# Editing a nanobody against Protein S100

The target is Protein S100, from Amniota: MPTQLEMAMDTMIRIFHRYSCKEGDRFKLNKGELKLLLQRELTEFLSCQKDPQLVDKIMQDLDANKDNEVDFNEFVVMVAALTVACNDYFVEQLKKKGK

The starting nanobody, numbered sequentially like the target, is: EVQLQASGGGLVQPGGSLRLSCAASGILIMFYDMSWYRQAPGKQREVVATITFDGRTDYQDSVEGRFTISRDMAKNTVYLQMNSLKPEDTAVYFCNANSIIHPSREYWGQGTQVTVSS

The two are predicted to dock like this:
Amino acid sequence: MPTQLEMAMDTMIRIFHRYSCKEGDRFKLNKGELKLLLQRELTEFLSCQKDPQLVDKIMQDLDANKDNEVDFNEFVVMVAALTVACNDYFVEQLKKKGK
Amino acid sequence: EVQLQASGGGLVQPGGSLRLSCAASGILIMFYDMSWYRQAPGKQREVVATITFDGRTDYQDSVEGRFTISRDMAKNTVYLQMNSLKPEDTAVYFCNANSIIHPSREYWGQGTQVTVSS
Repeated sequence: MPTQLEMAMDTMIRIFHRYSCKEGDRFKLNKGELKLLLQRELTEFLSCQKDPQLVDKIMQDLDANKDNEVDFNEFVVMVAALTVACNDYFVEQLKKKGK
Repeated sequence: EVQLQASGGGLVQPGGSLRLSCAASGILIMFYDMSWYRQAPGKQREVVATITFDGRTDYQDSVEGRFTISRDMAKNTVYLQMNSLKPEDTAVYFCNANSIIHPSREYWGQGTQVTVSS
């Protein structure tokens, strides 16, 4: 029986493929698929950053790097960076409460 | 368009302090390892300090303990606090961003002059 962390990892893999299989290369997210994934799956999670244009800025960053598609490895790195940013916010809030 | 705007350089006496800023636009620094480099006249450009996307820092031996790299994600800006400045620190300082998502991608700022004169 998988642990909660193992289930979270499996879920992340399944969600990536759910969006990548819709159009084009079944194992890469095009820009439209990635934007939809971020909007539908991560909007509440990303709200800790308090930037309603964050998804648009992420898409602009990807355009600057001239990458039309995101493979699974690149997706995992992106999720890691977003998770670090949200954890930093959580730690900052704990420090304001004296711990 | 990607821009890394470095500022905060100037003329300072030995033992003084300066704080450099690198304001990024067109990218989100949360997706980058950010570094400060410097280049003195006639010398090769060298890395001075790096802050990785996850907040870990690394410093050139000659500046460790005197310089501190930091970042502000809300302002999309990286800083270099330079204390106990020496004439050897005189150089043009450049901000660098290296993508963690696309490691072949990097961006450079125009640089800011730091002069430490005795």

All structures and binding effects here are computed, and it would take experiments to confirm them.

## CDR1 and CDR3 around the target's D61 and N65

Y32H, in the binder's CDR1, appears to improve predicted binding. Y32 lies against the target's D61 and hydrogen-bonds to both D61 and N65, whereas H32 only grazes them. The neighboring F31, however, gains contact with D61, so the smaller ring may let the loop settle better. This mutant becomes the parent, the design that further edits build on.

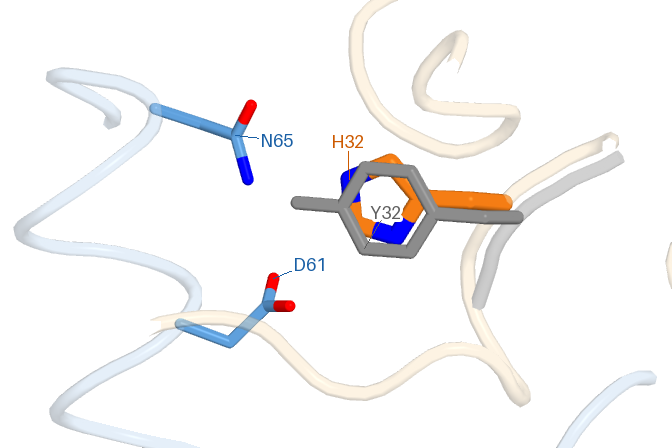
Y32H beside the target's D61 and N65, with the old side chain in gray, the new one in orange and target residues in blue. In every panel, a dashed line is a polar contact in that particular model; the discussion ignores those that don't recur across predictions.

With R105K, in CDR3, predicted affinity worsens. Arginine hydrogen-bonds to the backbone of the target's N65, while lysine just rests against A64 and N65. The binder's I101 and H102 pick up the target's L62, but I27 loses D61, I101 loses M78, and Y107 loses its bond to the A64 backbone. Keeping the positive charge is evidently not enough to keep the arrangement.

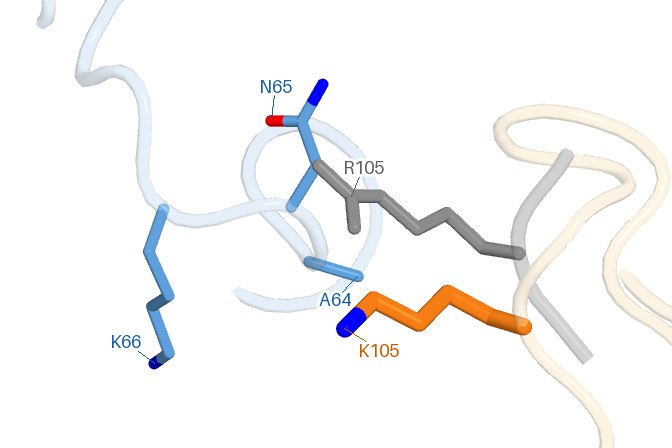
R105K with the target's A64, N65 and K66.

The mutant combining G26W, F31W and Y107V is predicted to be strongly affinity-lowering, and it cannot be placed reliably on the target. In the parent, G26 skims the target's surface, Y107 hydrogen-bonds to A64 and N65, and F31 nestles among I58, D61, M78, A81 and L82. Tryptophan may overfill that mostly hydrophobic pocket, though this mutant cannot single out a cause.

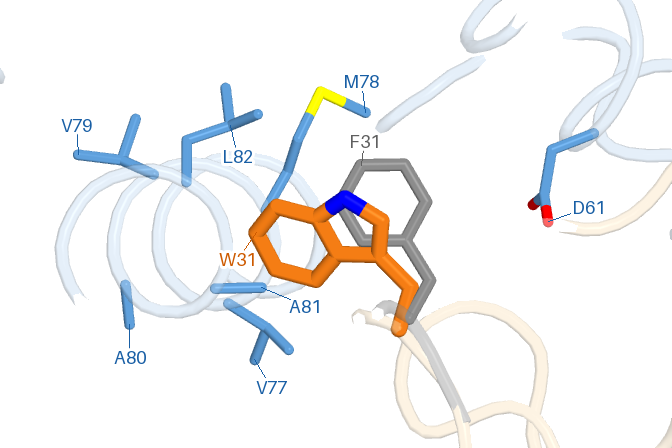
F31W, with the mutant laid onto the parent's pose, near target residues including D61, M78, A81 and L82.

In silico, S99G, R105K and Y107V together should lower affinity. All three sit in CDR3. Glycine gives up serine's faint contact with the target's N65, K105 hardly reaches A64 and N65, and valine has no polar group to replace Y107's hydrogen bonds. The binder's I27 also loses D61. A looser hold on the target's loop is a plausible explanation.

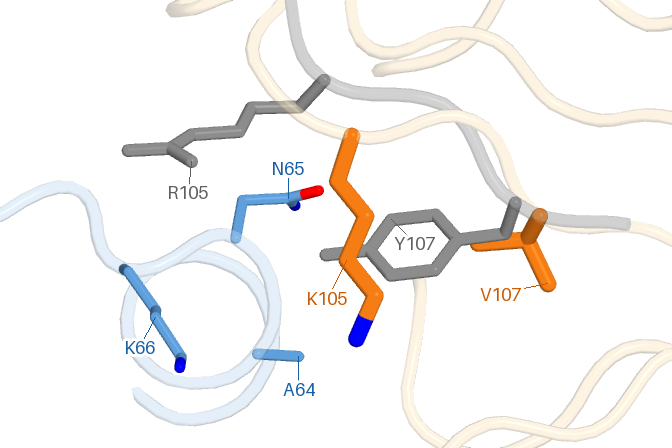
R105K and Y107V alongside the target's A64, N65 and K66.

Compared with the parent, the binder carrying G26V, D54I and Y107N shows a large predicted loss of affinity. No dependable bound structure emerges. The binder's G26 and D54, the latter in CDR2, have only glancing contacts to lose, while Y107 has its bonds to the target's A64 and N65. Which edit matters most is unresolved.

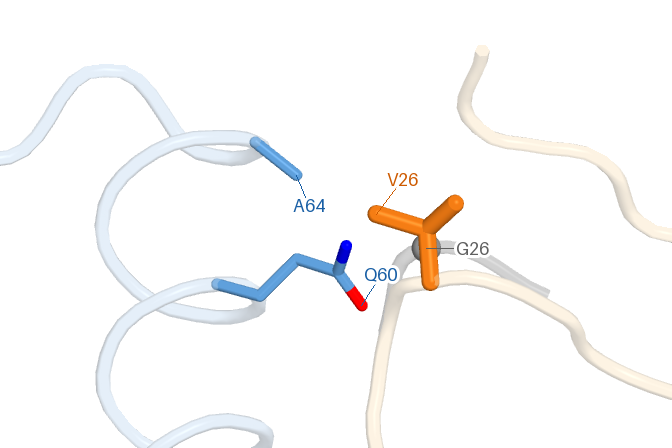
G26V near the target's Q60 and A64.

The G26N mutant is predicted to engage the target about as strongly as the parent. Like glycine, asparagine only brushes the target's Q60, D61 and A64, suggesting room for a small polar side chain at this edge. The binder's H102 adds contacts with D67 and E74 to no clear benefit, and the parent stays.

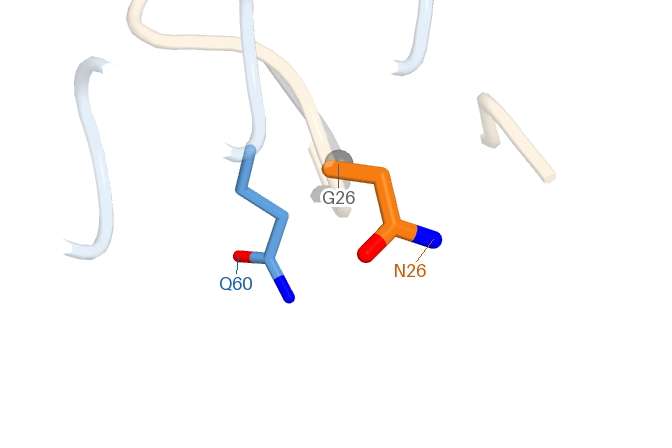
G26N next to the target's Q60.

## The acidic patch at the target's D67 and E74

D33N, H102R and R105E together appear to improve predicted binding greatly. H102 touches the target's D67 and hydrogen-bonds to E74. The longer, positively charged R102 forms a salt bridge with E74 and bonds to the backbone of L62, D67 and E69. E105 keeps a hydrogen bond to N65, while position 33 makes no lasting contact before or after. The binder's I101 gains L62, and Y107 loses its bond to A64.

A cation suits this acidic patch, which makes R102 a tempting explanation, but the gain belongs to the three edits as a set. All are carried into the new parent.

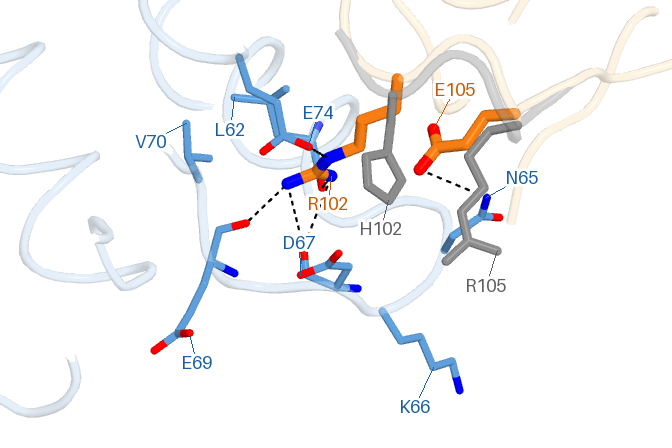
H102R and R105E among target residues including L62, N65, D67, E69 and E74.

## The pocket between the target's helices, and its rim

With F31W alone, predicted affinity drops sharply and no trustworthy pose remains. Phenylalanine bridges the target's I58 and D61 on one helix and M78, A81 and L82 on another. Tryptophan is also aromatic, but its larger double ring probably does not fit between them.

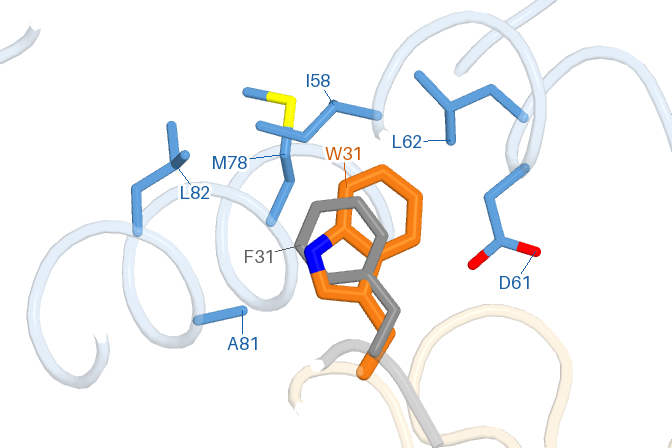
F31W amid the target's I58, D61, L62, M78, A81 and L82.

The combination of H32Y, T52R and N98G is predicted to be strongly affinity-lowering. Tyrosine regains a hydrogen bond to the target's D61, yet the binder's I27 and F31 both lose contact with that residue. Positions 52 and 98 have no persistent target contact in either form, so any effect from them would presumably be indirect, perhaps through loop shape.

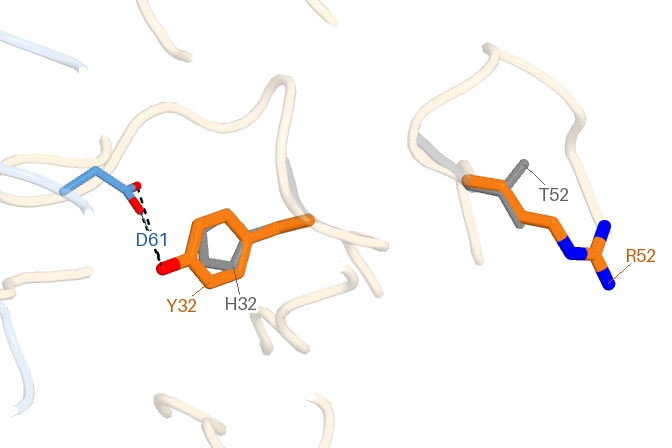
H32Y and T52R, with the target's D61.

In silico, F31L, D54L and E105R should lower affinity considerably. L31 retains only the target's D61, losing all of phenylalanine's hydrophobic partners. The binder's position 54 still just grazes V84, and R105 touches N65 without glutamate's hydrogen bond. R102 also loses some of its hold on L62 and E74. An underfilled pocket is a likely contributor, although both anchoring regions suffer.

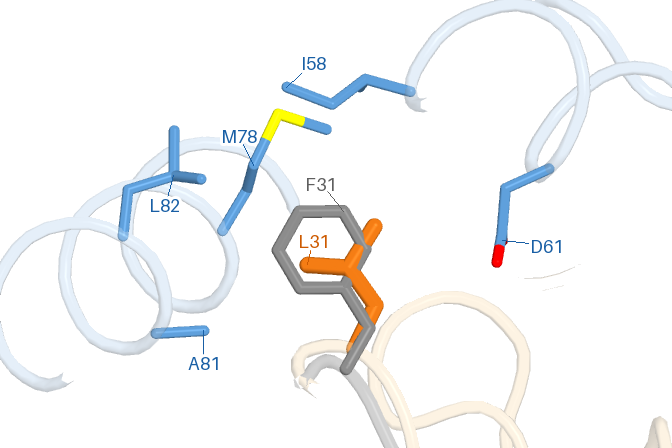
F31L with the target's I58, D61, M78, A81 and L82.

Against the parent, the binder carrying I27K, F31V and I101P shows a steep loss of computed affinity, with no credible docked arrangement. Each edit replaces a hydrophobic residue that touches the target: I27 at D61, F31 in the pocket, and I101 across L62, E74, V77 and M78. Any of the three could be responsible.

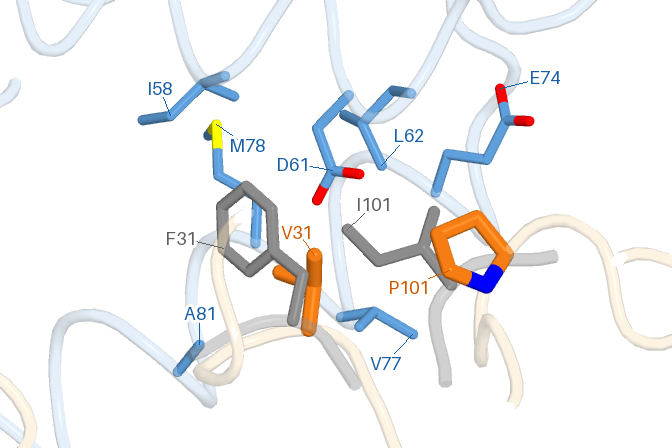
F31V and I101P near target residues including I58, L62, V77, M78 and A81.

Tried on the current parent, G26N is again predicted to engage the target about as strongly as glycine does. Both residues merely skirt the target's Q60, D61 and A64, which fits a position that contributes little directly. The edit is not kept here.

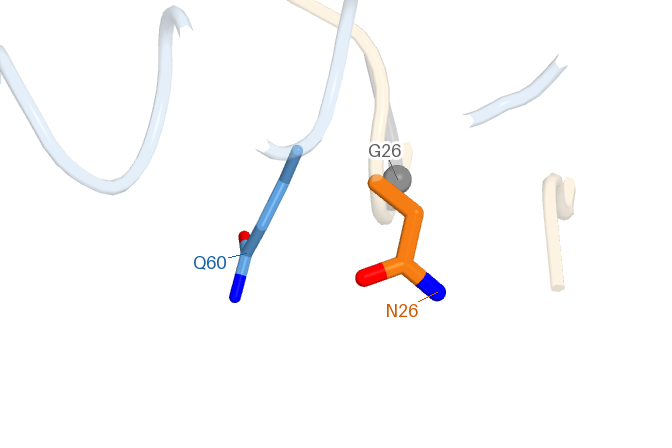
G26N and the target's Q60.

## From the target's loop to its helical face

R102S appears to impair predicted binding. Serine touches only the target's N65, giving up the salt bridge to E74 and the backbone bonds to L62, D67 and E69. The binder's E105 also loses its bond to N65, though Y107 regains one to A64. This single edit supports the idea that position 102 benefits from reach and positive charge.

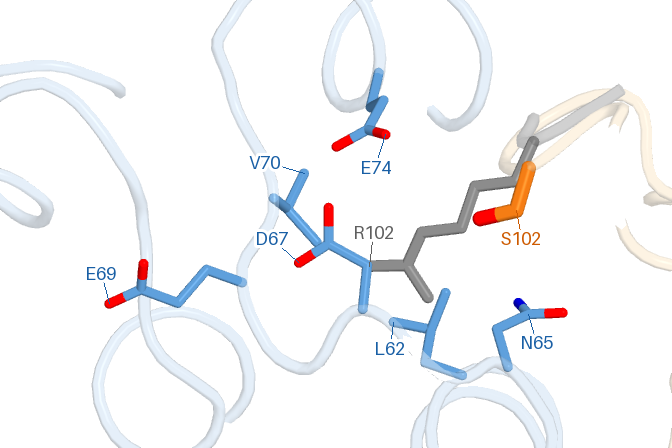
R102S facing target residues including L62, N65, D67, E69 and E74.

With I27Y, H32Y and F53L, predicted affinity falls a long way, and the binding geometry becomes uncertain. The edits enlarge two CDR1 side chains beside the target's D61 and shrink the CDR2 residue that leans on A81. Crowding on one side or lost coverage on the other could be at work.

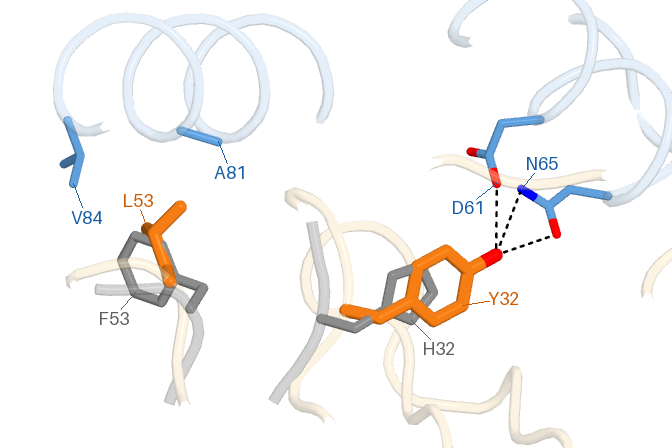
F53L and H32Y with the target's D61, N65, A81 and V84.

H32Y by itself is predicted to be affinity-lowering. This time tyrosine, like histidine, scarcely meets the target's D61. The changes lie elsewhere: the binder's I27 and F31 lose D61, and I101 loses L62. Echoing the first mutant, this suggests that histidine helps by letting its neighbors sit well.

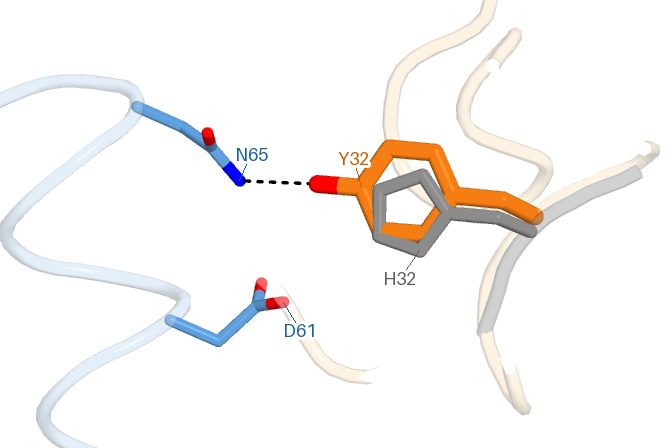
H32Y beside the target's D61 and N65.

In silico, T52S, I101L and E105N should reduce affinity. L101 keeps the target's V77 and M78 but loses L62 and E74, so side-chain branching may matter even at equal size. N105 touches N65 without glutamate's hydrogen bond, and position 52 still has no regular partner. The individual effects cannot be separated.

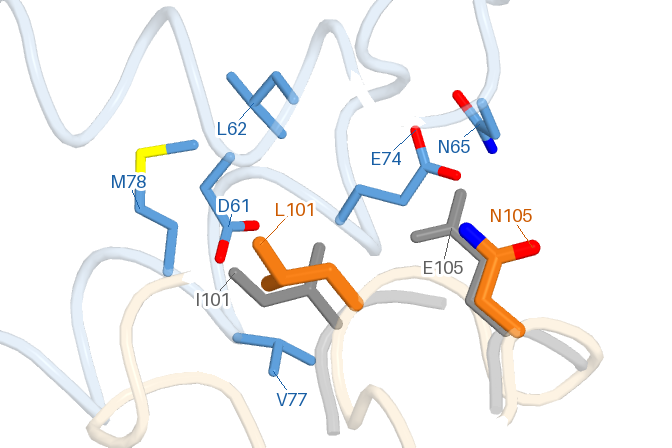
I101L and E105N near target residues including L62, N65, E74, V77 and M78.

Relative to the parent, the binder carrying only I101P shows a large predicted loss of affinity and has no well-defined pose. Isoleucine spreads across the target's L62, E74, V77 and M78. Proline has less reach and constrains the backbone, so it may both uncover this surface and distort CDR3.

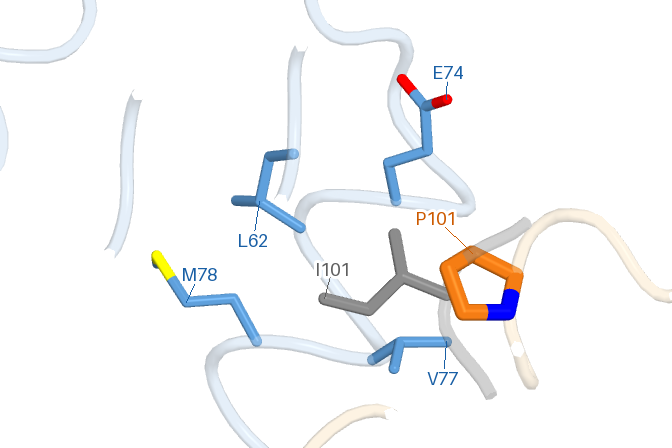
I101P with the target's L62, E74, V77 and M78.

The mutant with I27F, L28S and I100V is expected to engage the target far less strongly than the parent. F27 still meets the target's D61, and V100 still meets V77. The clearest local change is at 28, where leucine lies along K57 and I58 and makes a backbone hydrogen bond to D61, while serine only brushes the target's L54 and K57.

The binder's M30 and Y107 find new contacts, but F31 loses D61 and I101 loses L62. CDR1 may have shifted without its leucine, though L28S is not tested alone.

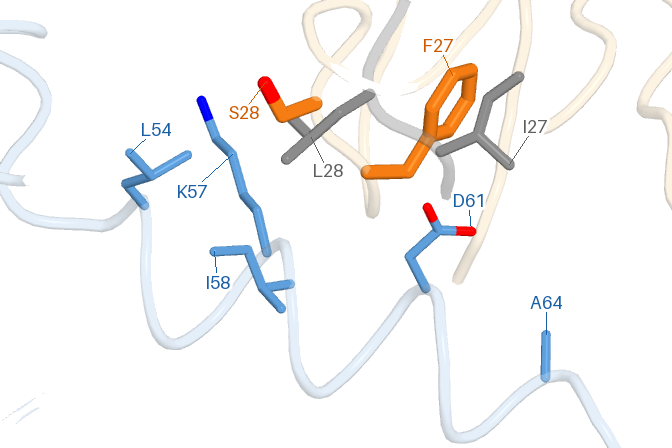
L28S and I27F along the target's L54, K57, I58, D61 and A64.

G26N, R102K and Y107F together appear to improve predicted binding. K102 forms salt bridges with both D67 and E74 on the target, where arginine bridges only to E74. It keeps the backbone bonds to D67 and E69 but drops the one to L62. F107 trades tyrosine's hydrogen bond to N65 for nonpolar contact with A64, and N26 stays peripheral.

The binder's E105 moves its hydrogen bond from N65 to the K66 backbone, while I27 loses D61 and I101 loses L62. Since G26N alone changes little, the CDR3 edits are the likelier source of the gain, but neither is isolated. All three edits are kept.

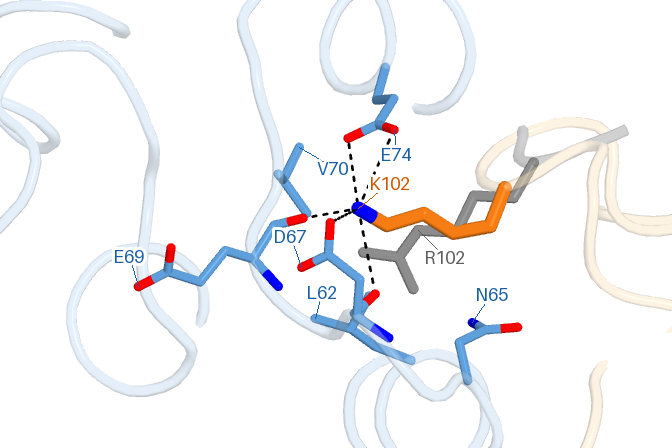
R102K among target residues including N65, D67, E69 and E74.

## What this target wants from a binder

That last mutant is the best overall, with a confidently modelled interface and far better predicted binding than the start. It carries G26N, Y32H, D33N, H102K, R105E and Y107F.

Its sequence is: EVQLQASGGGLVQPGGSLRLSCAASNILIMFHNMSWYRQAPGKQREVVATITFDGRTDYQDSVEGRFTISRDMAKNTVYLQMNSLKPEDTAVYFCNANSIIKPSEEFWGQGTQVTVSS

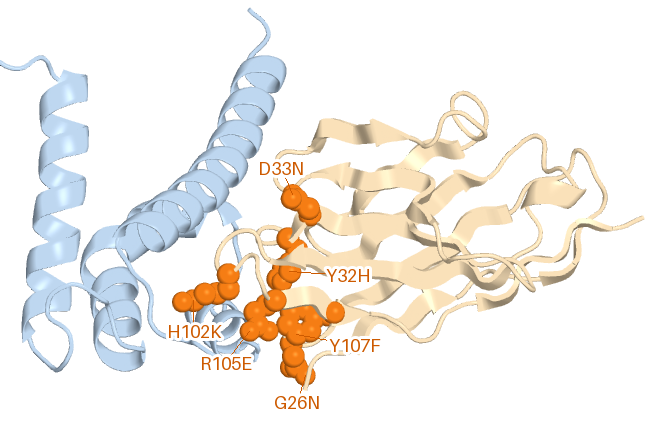
The final complex, with the target in pale blue, the binder in pale orange and side chains that differ from the start as orange spheres.

The predictions favor a hydrophobic core with a charged anchor beside it. The core rests on the binder's F31, between the target's I58, M78, A81 and L82, and on I101, against E74 and M78. L28, M30, F53 and I100 extend that coverage along the helices. The anchor is a long cation at 102, lysine or arginine, facing the target's D67 and E74 and the nearby backbone.

Around these, the predictions prefer histidine to tyrosine at binder position 32. Glutamate at 105 and an aromatic ring at 107 serve the target's A64 to K66 stretch in the best design, although their benefit is seen only in combination with other edits. Position 26 accepts glycine or asparagine.

The clearest things to avoid are tryptophan at 31, proline at 101 and serine at 102. Smaller side chains at 28, 31 or 107 also fare poorly, though only in combined mutants. Finally, an extra hydrogen bond is not automatically worth having: as position 32 suggests, how well the neighbors fit can matter more.